User: The target is the bacterial large ribosomal subunit protein uL4.

Target sequence: MTKIALYNMSGEQAGEIDLNDDVFNIEVNEHVMYEAVKTYMANQRQGNQSTKTRSEVRGGGRKPWRQKGTGRARAGTIRSPLWKGGGVVFAPKQRDYSKKLPKKIKRLAMKSAFSSKVINNEMVVLDELKLDEIKTKRITEVLSNLKVDKKALIVTDDKNVYFSARNIKGVKTASVNTLNVYDILNYDKFIITKDALKKVEEVYS

Starting minibinder: DIEELYEEARKEMEKAIRRNNSEEIRQALQKVLSKAEEEADKTASKKERRRLVNRASRLRIIFLAEVDDRLRQ

Co-folded model of the target and the binder:
Amino acid sequence: MTKIALYNMSGEQAGEIDLNDDVFNIEVNEHVMYEAVKTYMANQRQGNQSTKTRSEVRGGGRKPWRQKGTGRARAGTIRSPLWKGGGVVFAPKQRDYSKKLPKKIKRLAMKSAFSSKVINNEMVVLDELKLDEIKTKRITEVLSNLKVDKKALIVTDDKNVYFSARNIKGVKTASVNTLNVYDILNYDKFIITKDALKKVEEVYS
Amino acid sequence: DIEELYEEARKEMEKAIRRNNSEEIRQALQKVLSKAEEEADKTASKKERRRLVNRASRLRIIFLAEVDDRLRQ
Repeated sequence: MTKIALYNMSGEQAGEIDLNDDVFNIEVNEHVMYEAVKTYMANQRQGNQSTKTRSEVRGGGRKPWRQKGTGRARAGTIRSPLWKGGGVVFAPKQRDYSKKLPKKIKRLAMKSAFSSKVINNEMVVLDELKLDEIKTKRITEVLSNLKVDKKALIVTDDKNVYFSARNIKGVKTASVNTLNVYDILNYDKFIITKDALKKVEEVYS
Repeated sequence: DIEELYEEARKEMEKAIRRNNSEEIRQALQKVLSKAEEEADKTASKKERRRLVNRASRLRIIFLAEVDDRLRQ
């Protein structure tokens, strides 16, 4: 049984909460996390590079074969904002293959990533994170109150938090539905509300 | 001071990625991982050893995946 402190937006401990050991205290599997990160990055390249693999719903009268290779997919890939040497990658004409991990393996990778954050004391649980208005300074204050001085991933469904945080360097928001292994490992702090934590435990238990 | 070594390695690897130099990335990573393993072997605390191993594992995962991604381009 793993207990973790519960904090408020002022950075004061508001209690404790029990973490589900099946989600947050498993034996961390490095290989599975690595495969998940590789798959995520490969899928991001395909999604960023190509807009044309929509199965064309309007193409019901299409010929039984597809024309290939006509210089489309000029793919203005989004450069990594942190990598000046990061290239613009043009999508090739060949069929891009989405890599898929079995669902069981993806779940194990997510649980390993969550457990990794607990092991390193990088997980912060808030009782509530809600803003009445969009204000970036408010998020910066909350992070300072929590003594977060490194890159932080904030798990929230609150739109005001999302819009308030999106321009802060080193801060990313995600919902429980958009979490992925890469972001969990790449950000130094994992900040999650009590409600989002319960949802994570429901999804991955 | 493993935390400083970790941050130094991230910066060096980001620079090497910008230079598109995978061998520099690998060398910077190996240096930090070797020191982290040495400190883990010296640490009597099981909890602190587990933390060091976990940090080294995360560094390895992120940077090797980024190197692998670059090589496919």

All structures and effects here come from comparing predicted interfaces, not from measurements.

In the binder's third helix, Asn54 hydrogen-bonds to the target's Ser116 and Asn120 and rests against Ile119. What does N54P do?

Reply: The modelled interface deteriorates sharply, and the binder can no longer be placed reliably. Proline lacks the amide that made those bonds and probably disrupts the helix too.

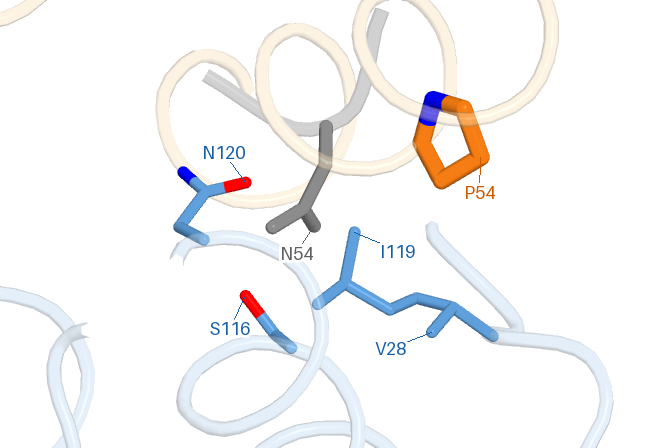
N54P near target Ser116, Ile119 and Asn120, with the old side chain gray, the new one orange and target residues blue. Each close-up shows one of several predicted models, with close polar atoms joined by dashes; the text goes by what most predictions agree on, which may be fewer bonds.

User: What about Y6S+N54S? Binder Tyr6, in the first helix, has no lasting target contact.

Reply: Predicted affinity decreases, again with no dependable pose. Serine may be too short to replace Asn54, but losing Tyr6 could also loosen the binder's fold.

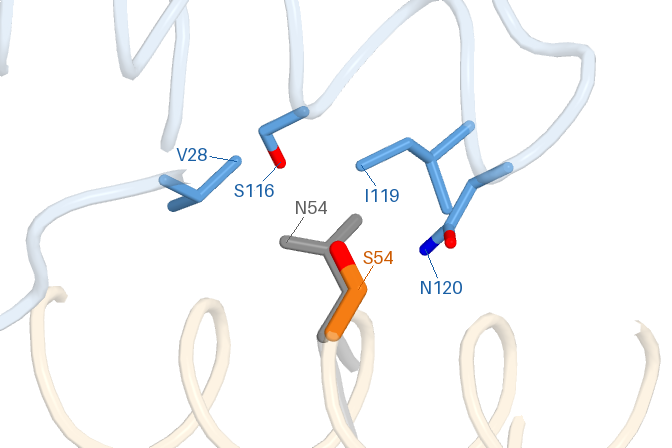
N54S beside target Ser116, Ile119 and Asn120.

User: Binder Ile62 sits against target Tyr182, Leu185 and Asn186, while its neighbor along the third helix, Arg70, makes no stable contact. How does I62R+R70E fare?

Reply: This variant is less likely to bind, by the model, and its position is uncertain. A charge on that largely hydrophobic patch is a plausible cause, though R70E may contribute.

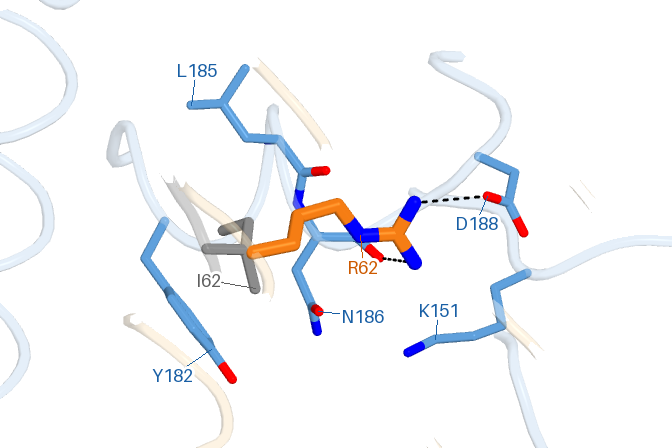
I62R with target Tyr182, Leu185 and Asn186.

User: And D69E? Binder Asp69 touches target Met41 and forms a salt bridge with Arg45.

Reply: Predicted affinity is essentially unchanged, so the template, the best design so far, keeps Asp69. The pose shifts and the glutamate leaves Met41 but retains the salt bridge, suggesting that either acid serves.

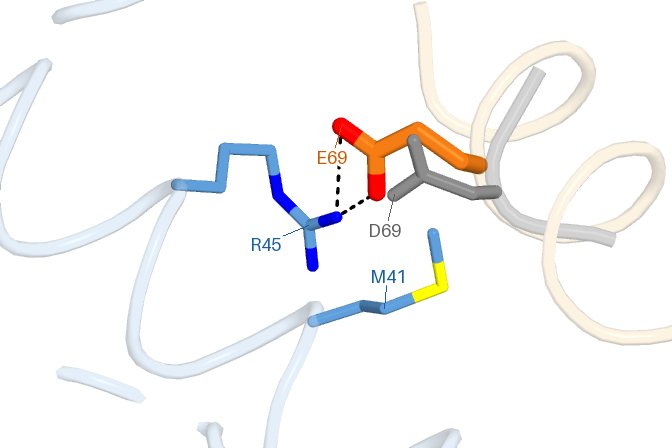
D69E next to target Met41 and Arg45.

User: Consider R10Y+R58M+E66P. Binder Arg10 pairs with target Asp188 near Lys151. Arg58 pairs with Glu122, touching Leu185 and lying near Lys117, and Glu66 meets Met41 and hydrogen-bonds to Tyr182.

Reply: The modelled interface deteriorates, leaving no trustworthy pose. Lost salt bridges or a proline within the third helix could each be responsible.

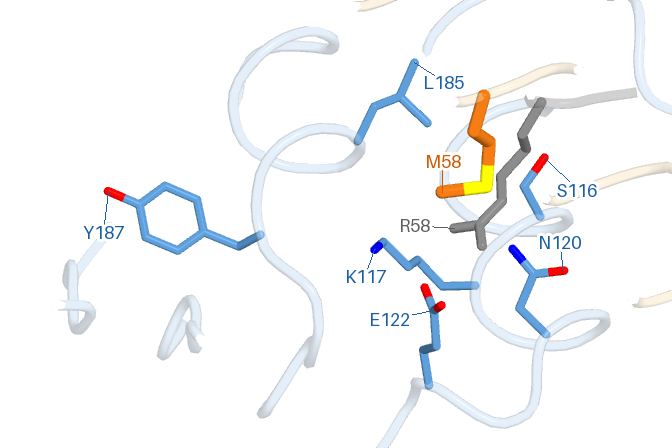
R58M among target Lys117, Glu122 and Leu185.

User: What follows from R51Q+R72N? Binder Arg51 leans on target Ile119, and Arg72 lies close to the target's positive Arg45.

Reply: Predicted affinity increases, and this variant becomes the template. Binder Gln51 hydrogen-bonds to the backbone of Ile119 and also bonds with Asn120, while Asn72 only grazes Arg45. The new bonds, relief of charge repulsion, or both may explain the gain.

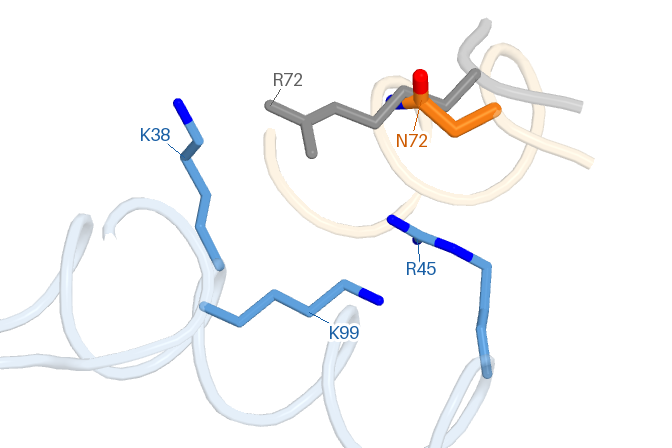
R72N near target Lys38 and Arg45.

User: How about N20G+R58Q+I62L? The binder's loop residue Asn20 has no regular target contact. Arg58 lies between target Glu122 and Lys117, and Ile62 covers Tyr182, Leu185 and Asn186.

Reply: By the model, binding becomes more likely, so all three mutations join the template. Binder Gln58 hydrogen-bonds to Ser116 and Glu122, Leu62 covers the same patch, and Gly20 stays uninvolved. Binder Glu3 loses its salt bridge to target Lys150. Glutamine may suit this mixed-charge site by engaging Glu122 without repelling Lys117, but its effect is not isolated.

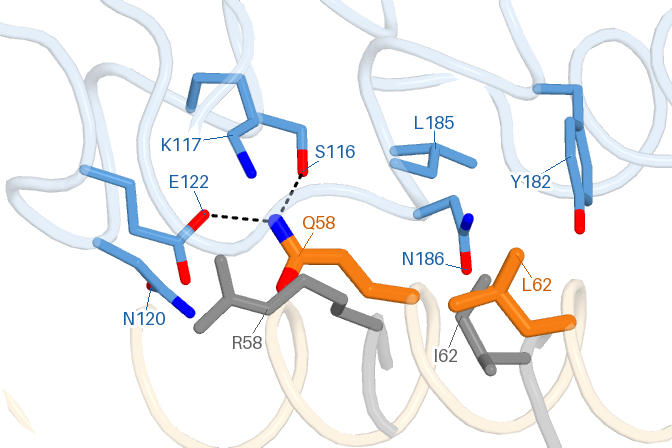
R58Q+I62L with target Ser116, Glu122, Tyr182, Leu185 and Asn186.

User: Binder Ile61 nestles among target Glu30, Met33, Tyr34, Val37 and Leu185, and Asp69 pairs with Arg45. What happens with I61W+D69E?

Reply: Predicted affinity decreases steeply, and no reliable pose emerges. Since D69E alone was neutral on an earlier template, the likely cause is tryptophan being too bulky for this pocket.

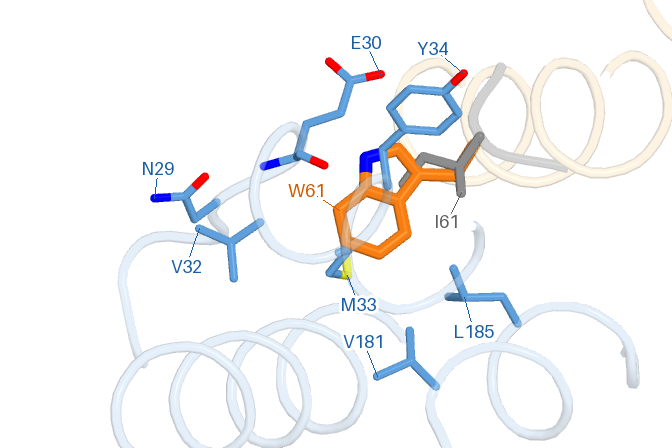
I61W against target Glu30, Met33, Tyr34 and Leu185.

User: And Q51W+L62I? Binder Gln51 touches target Ile119 and bonds to its backbone, and Leu62 lies on Tyr182, Leu185 and Asn186.

Reply: The modelled interface deteriorates. Binder Ile62 keeps the same partners, but Trp51 reaches target Glu122 and Lys150 instead of Ile119. The pose shifts, and binder Asn54 loses its bonds to Ser116. That rearrangement may be the cost, though neither mutation is isolated.

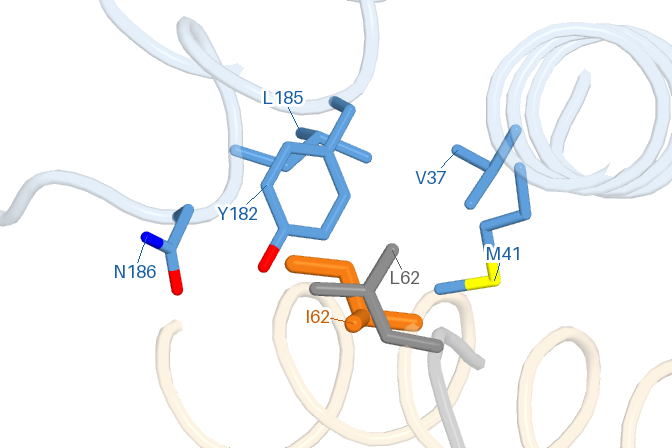
L62I beside target Tyr182, Leu185 and Asn186.

User: What of S22A+N54S+E66R? Binder Ser22, in the second helix, has no persistent contact. Asn54 bonds to target Ser116 and Asn120, and Glu66 now just brushes Met41.

Reply: Binding is less likely, by the model. Binder Arg66 meets Met41 and hydrogen-bonds to Tyr182, and Ala22 gains no partner. Ser54 keeps only a bond to Asn120, and binder Gln58 also loses its bond to Ser116. The thinner contact there may outweigh what Arg66 adds.

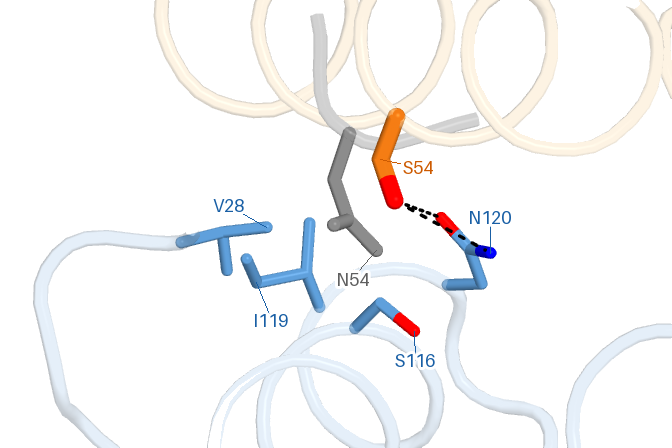
N54S near target Ser116, Ile119 and Asn120.

User: Take N54Y+D68H. Binder Asn54 has those same bonds and touches target Ile119, while Asp68 skims Tyr34, Lys38 and Lys93.

Reply: The modelled interface improves, making this the new template. Binder Tyr54 gives up the hydrogen bonds and lies against Ile119, and His68 settles on Lys38. In the shifted pose, binder Arg55 bonds to the backbone of target Leu185. An aromatic ring on a hydrophobic side chain may compensate for the lost bonds, though the credit could belong to either mutation.

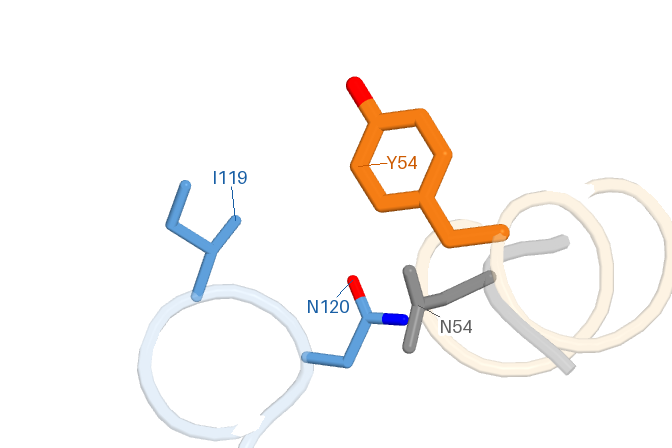
N54Y alongside target Ile119 and Asn120.

User: Binder Ile61 now touches target Glu30, Met33 and Tyr34. What does I61A do?

Reply: There is a large decrease in predicted affinity. Binder Ala61 still reaches Met33 and Tyr34, but the pose moves and Arg55 loses its bond to target Leu185. Alanine probably underfills the pocket that tryptophan seemed to overfill.

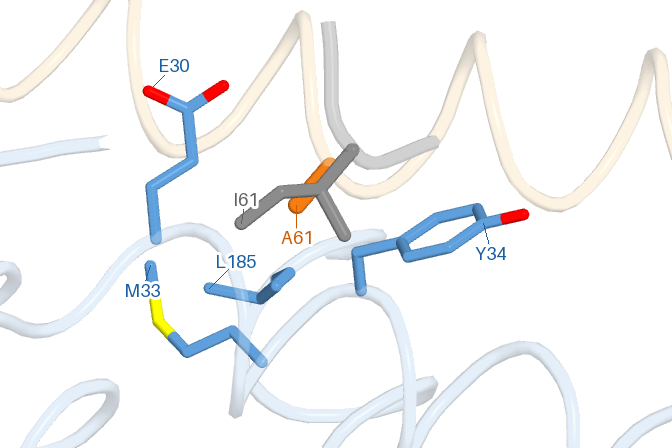
I61A with target Glu30, Met33, Tyr34 and Leu185.

User: And S57R? Binder Ser57 hydrogen-bonds to target Glu30.

Reply: Predicted affinity increases, and the template takes Arg57. With a shift in pose, the arginine lies along Glu30 and forms a salt bridge with it. Its length and positive charge probably suit that acid better than a short hydroxyl does.

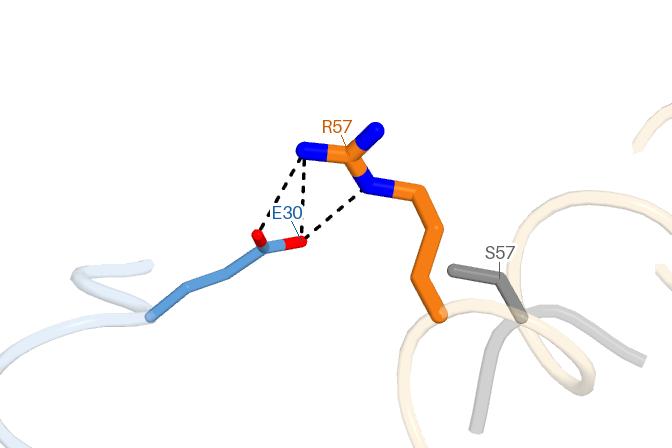
S57R facing target Glu30.

User: How does Y54S+I61V+E66R compare? Binder Tyr54 rests on target Ile119 and Asn120, Ile61 on Glu30, Met33, Tyr34 and Leu185, and Glu66 on Met41.

Reply: It is far less likely to bind, by the model. Binder Val61 keeps the pocket contacts and adds Val37, Arg66 stays on Met41, and Ser54 touches Ile119 and bonds to Asn120. The pose changes, however, and binder Arg55 lets go of the Leu185 backbone. Losing the tyrosine ring may matter, but the mutations are confounded.

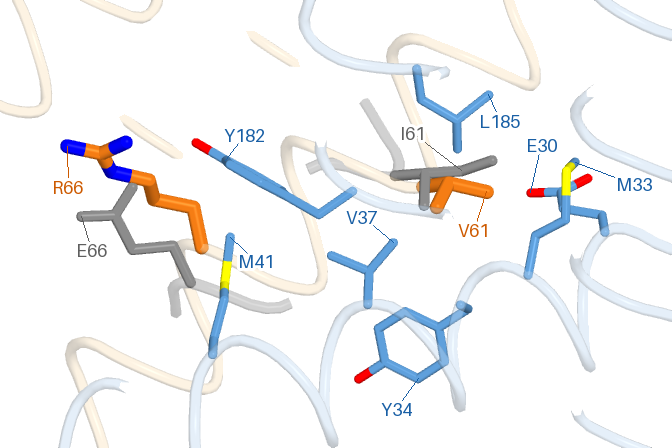
I61V+E66R near target Met33, Tyr34, Val37 and Met41.

User: What about Y54S+E66R, replacing the same contacts while keeping binder Ile61?

Reply: The modelled interface again deteriorates greatly, so the drop does not require I61V. Binder Ser54 makes the same contacts, Arg66 hardly reaches target Met41, and Arg55 turns from Leu185 to Asn120 and Glu122. Serine at 54 appears only in losing variants, which makes it the likelier culprit, but E66R is never tested without it.

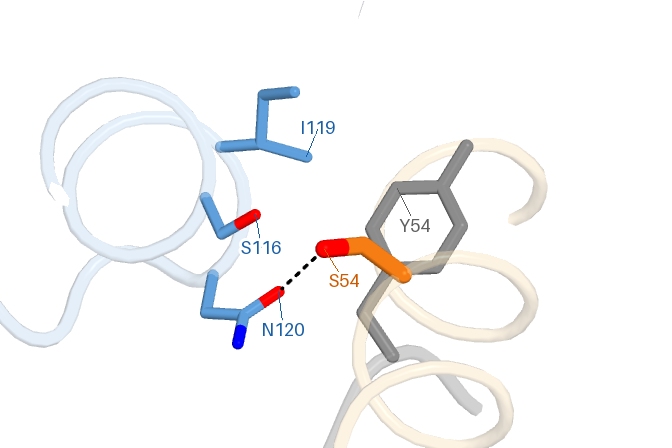
Y54S beside target Ser116, Ile119 and Asn120.

User: In the binder's first helix, Glu7 only grazes target Lys151, and Arg19 has no consistent contact. What does E7D+R19A do?

Reply: Predicted affinity decreases markedly. Neither new residue holds a target contact, and the pose shifts. The contacts do not explain so large a loss, though a less stable helix is possible.

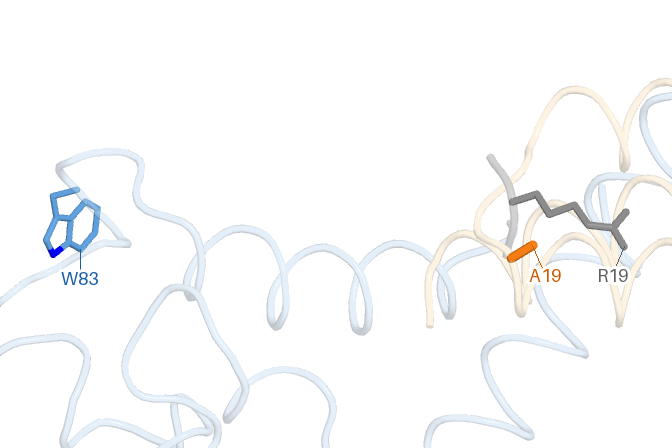
R19A with target Trp83.

User: And L33E? Binder Leu33, in the second helix, has no sustained target contact.

Reply: The modelled interface is about as good as before, so the template keeps Leu33. The pose shifts, but the glutamate finds no target partner either, which may be why little changes.

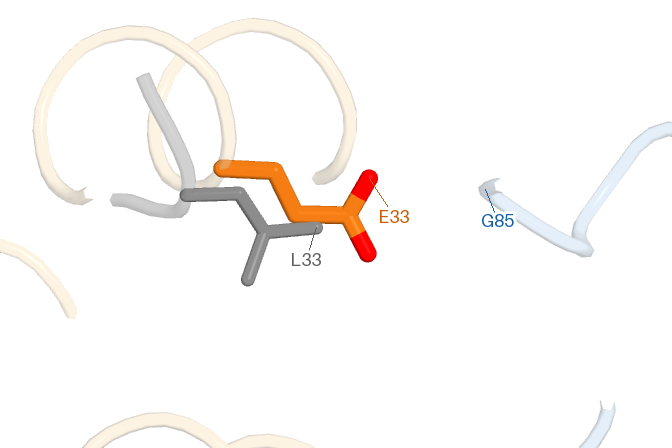
L33E with target Gly85.

User: Which design comes out best, and what does this target want?

Reply: The best is the S57R template, carrying N20G+R51Q+N54Y+S57R+R58Q+I62L+D68H+R72N. Its interface is confidently modelled, and its predicted affinity is far above that of the starting design.

Its sequence is: DIEELYEEARKEMEKAIRRGNSEEIRQALQKVLSKAEEEADKTASKKERRQLVYRARQLRILFLAEVHDRLNQ

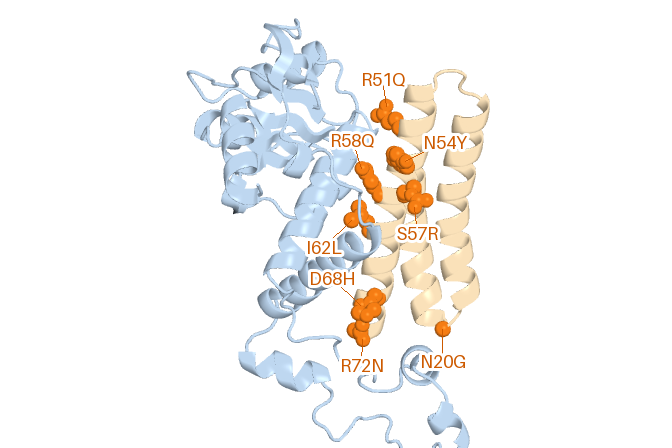
The final complex, with the target pale blue, the binder pale orange and side chains that differ from the start as orange spheres.

The predictions favor an interface carried by the binder's third helix. At its center, position 61 needs a medium-sized hydrophobic side chain, such as isoleucine, against target Met33, Tyr34 and Leu185. Leucine at 62 covers target Val37, Tyr182, Leu185 and Asn186, with binder Leu64 and Ala65 on Tyr34.

Around that core, the model favors arginine at binder position 57 for target Glu30, the clearest single-mutation gain, and an acid at 69 for Arg45. Binder Arg55 pairs with target Asp188 and bonds to the backbone of Leu185 and Asn186. Tyrosine at 54 against Ile119, glutamine at 58 for Ser116 and Glu122, histidine at 68 by Lys38, and neutral amides at 51 and 72 are also favored, though each was gained in combination.

The predictions argue against proline in this helix and a tiny or very bulky residue at 61. More tentatively, they disfavor serine at 54, arginine at 62 and positive charge facing target Arg45. Binder positions with little target contact also call for care, since changing them can still lower predicted affinity.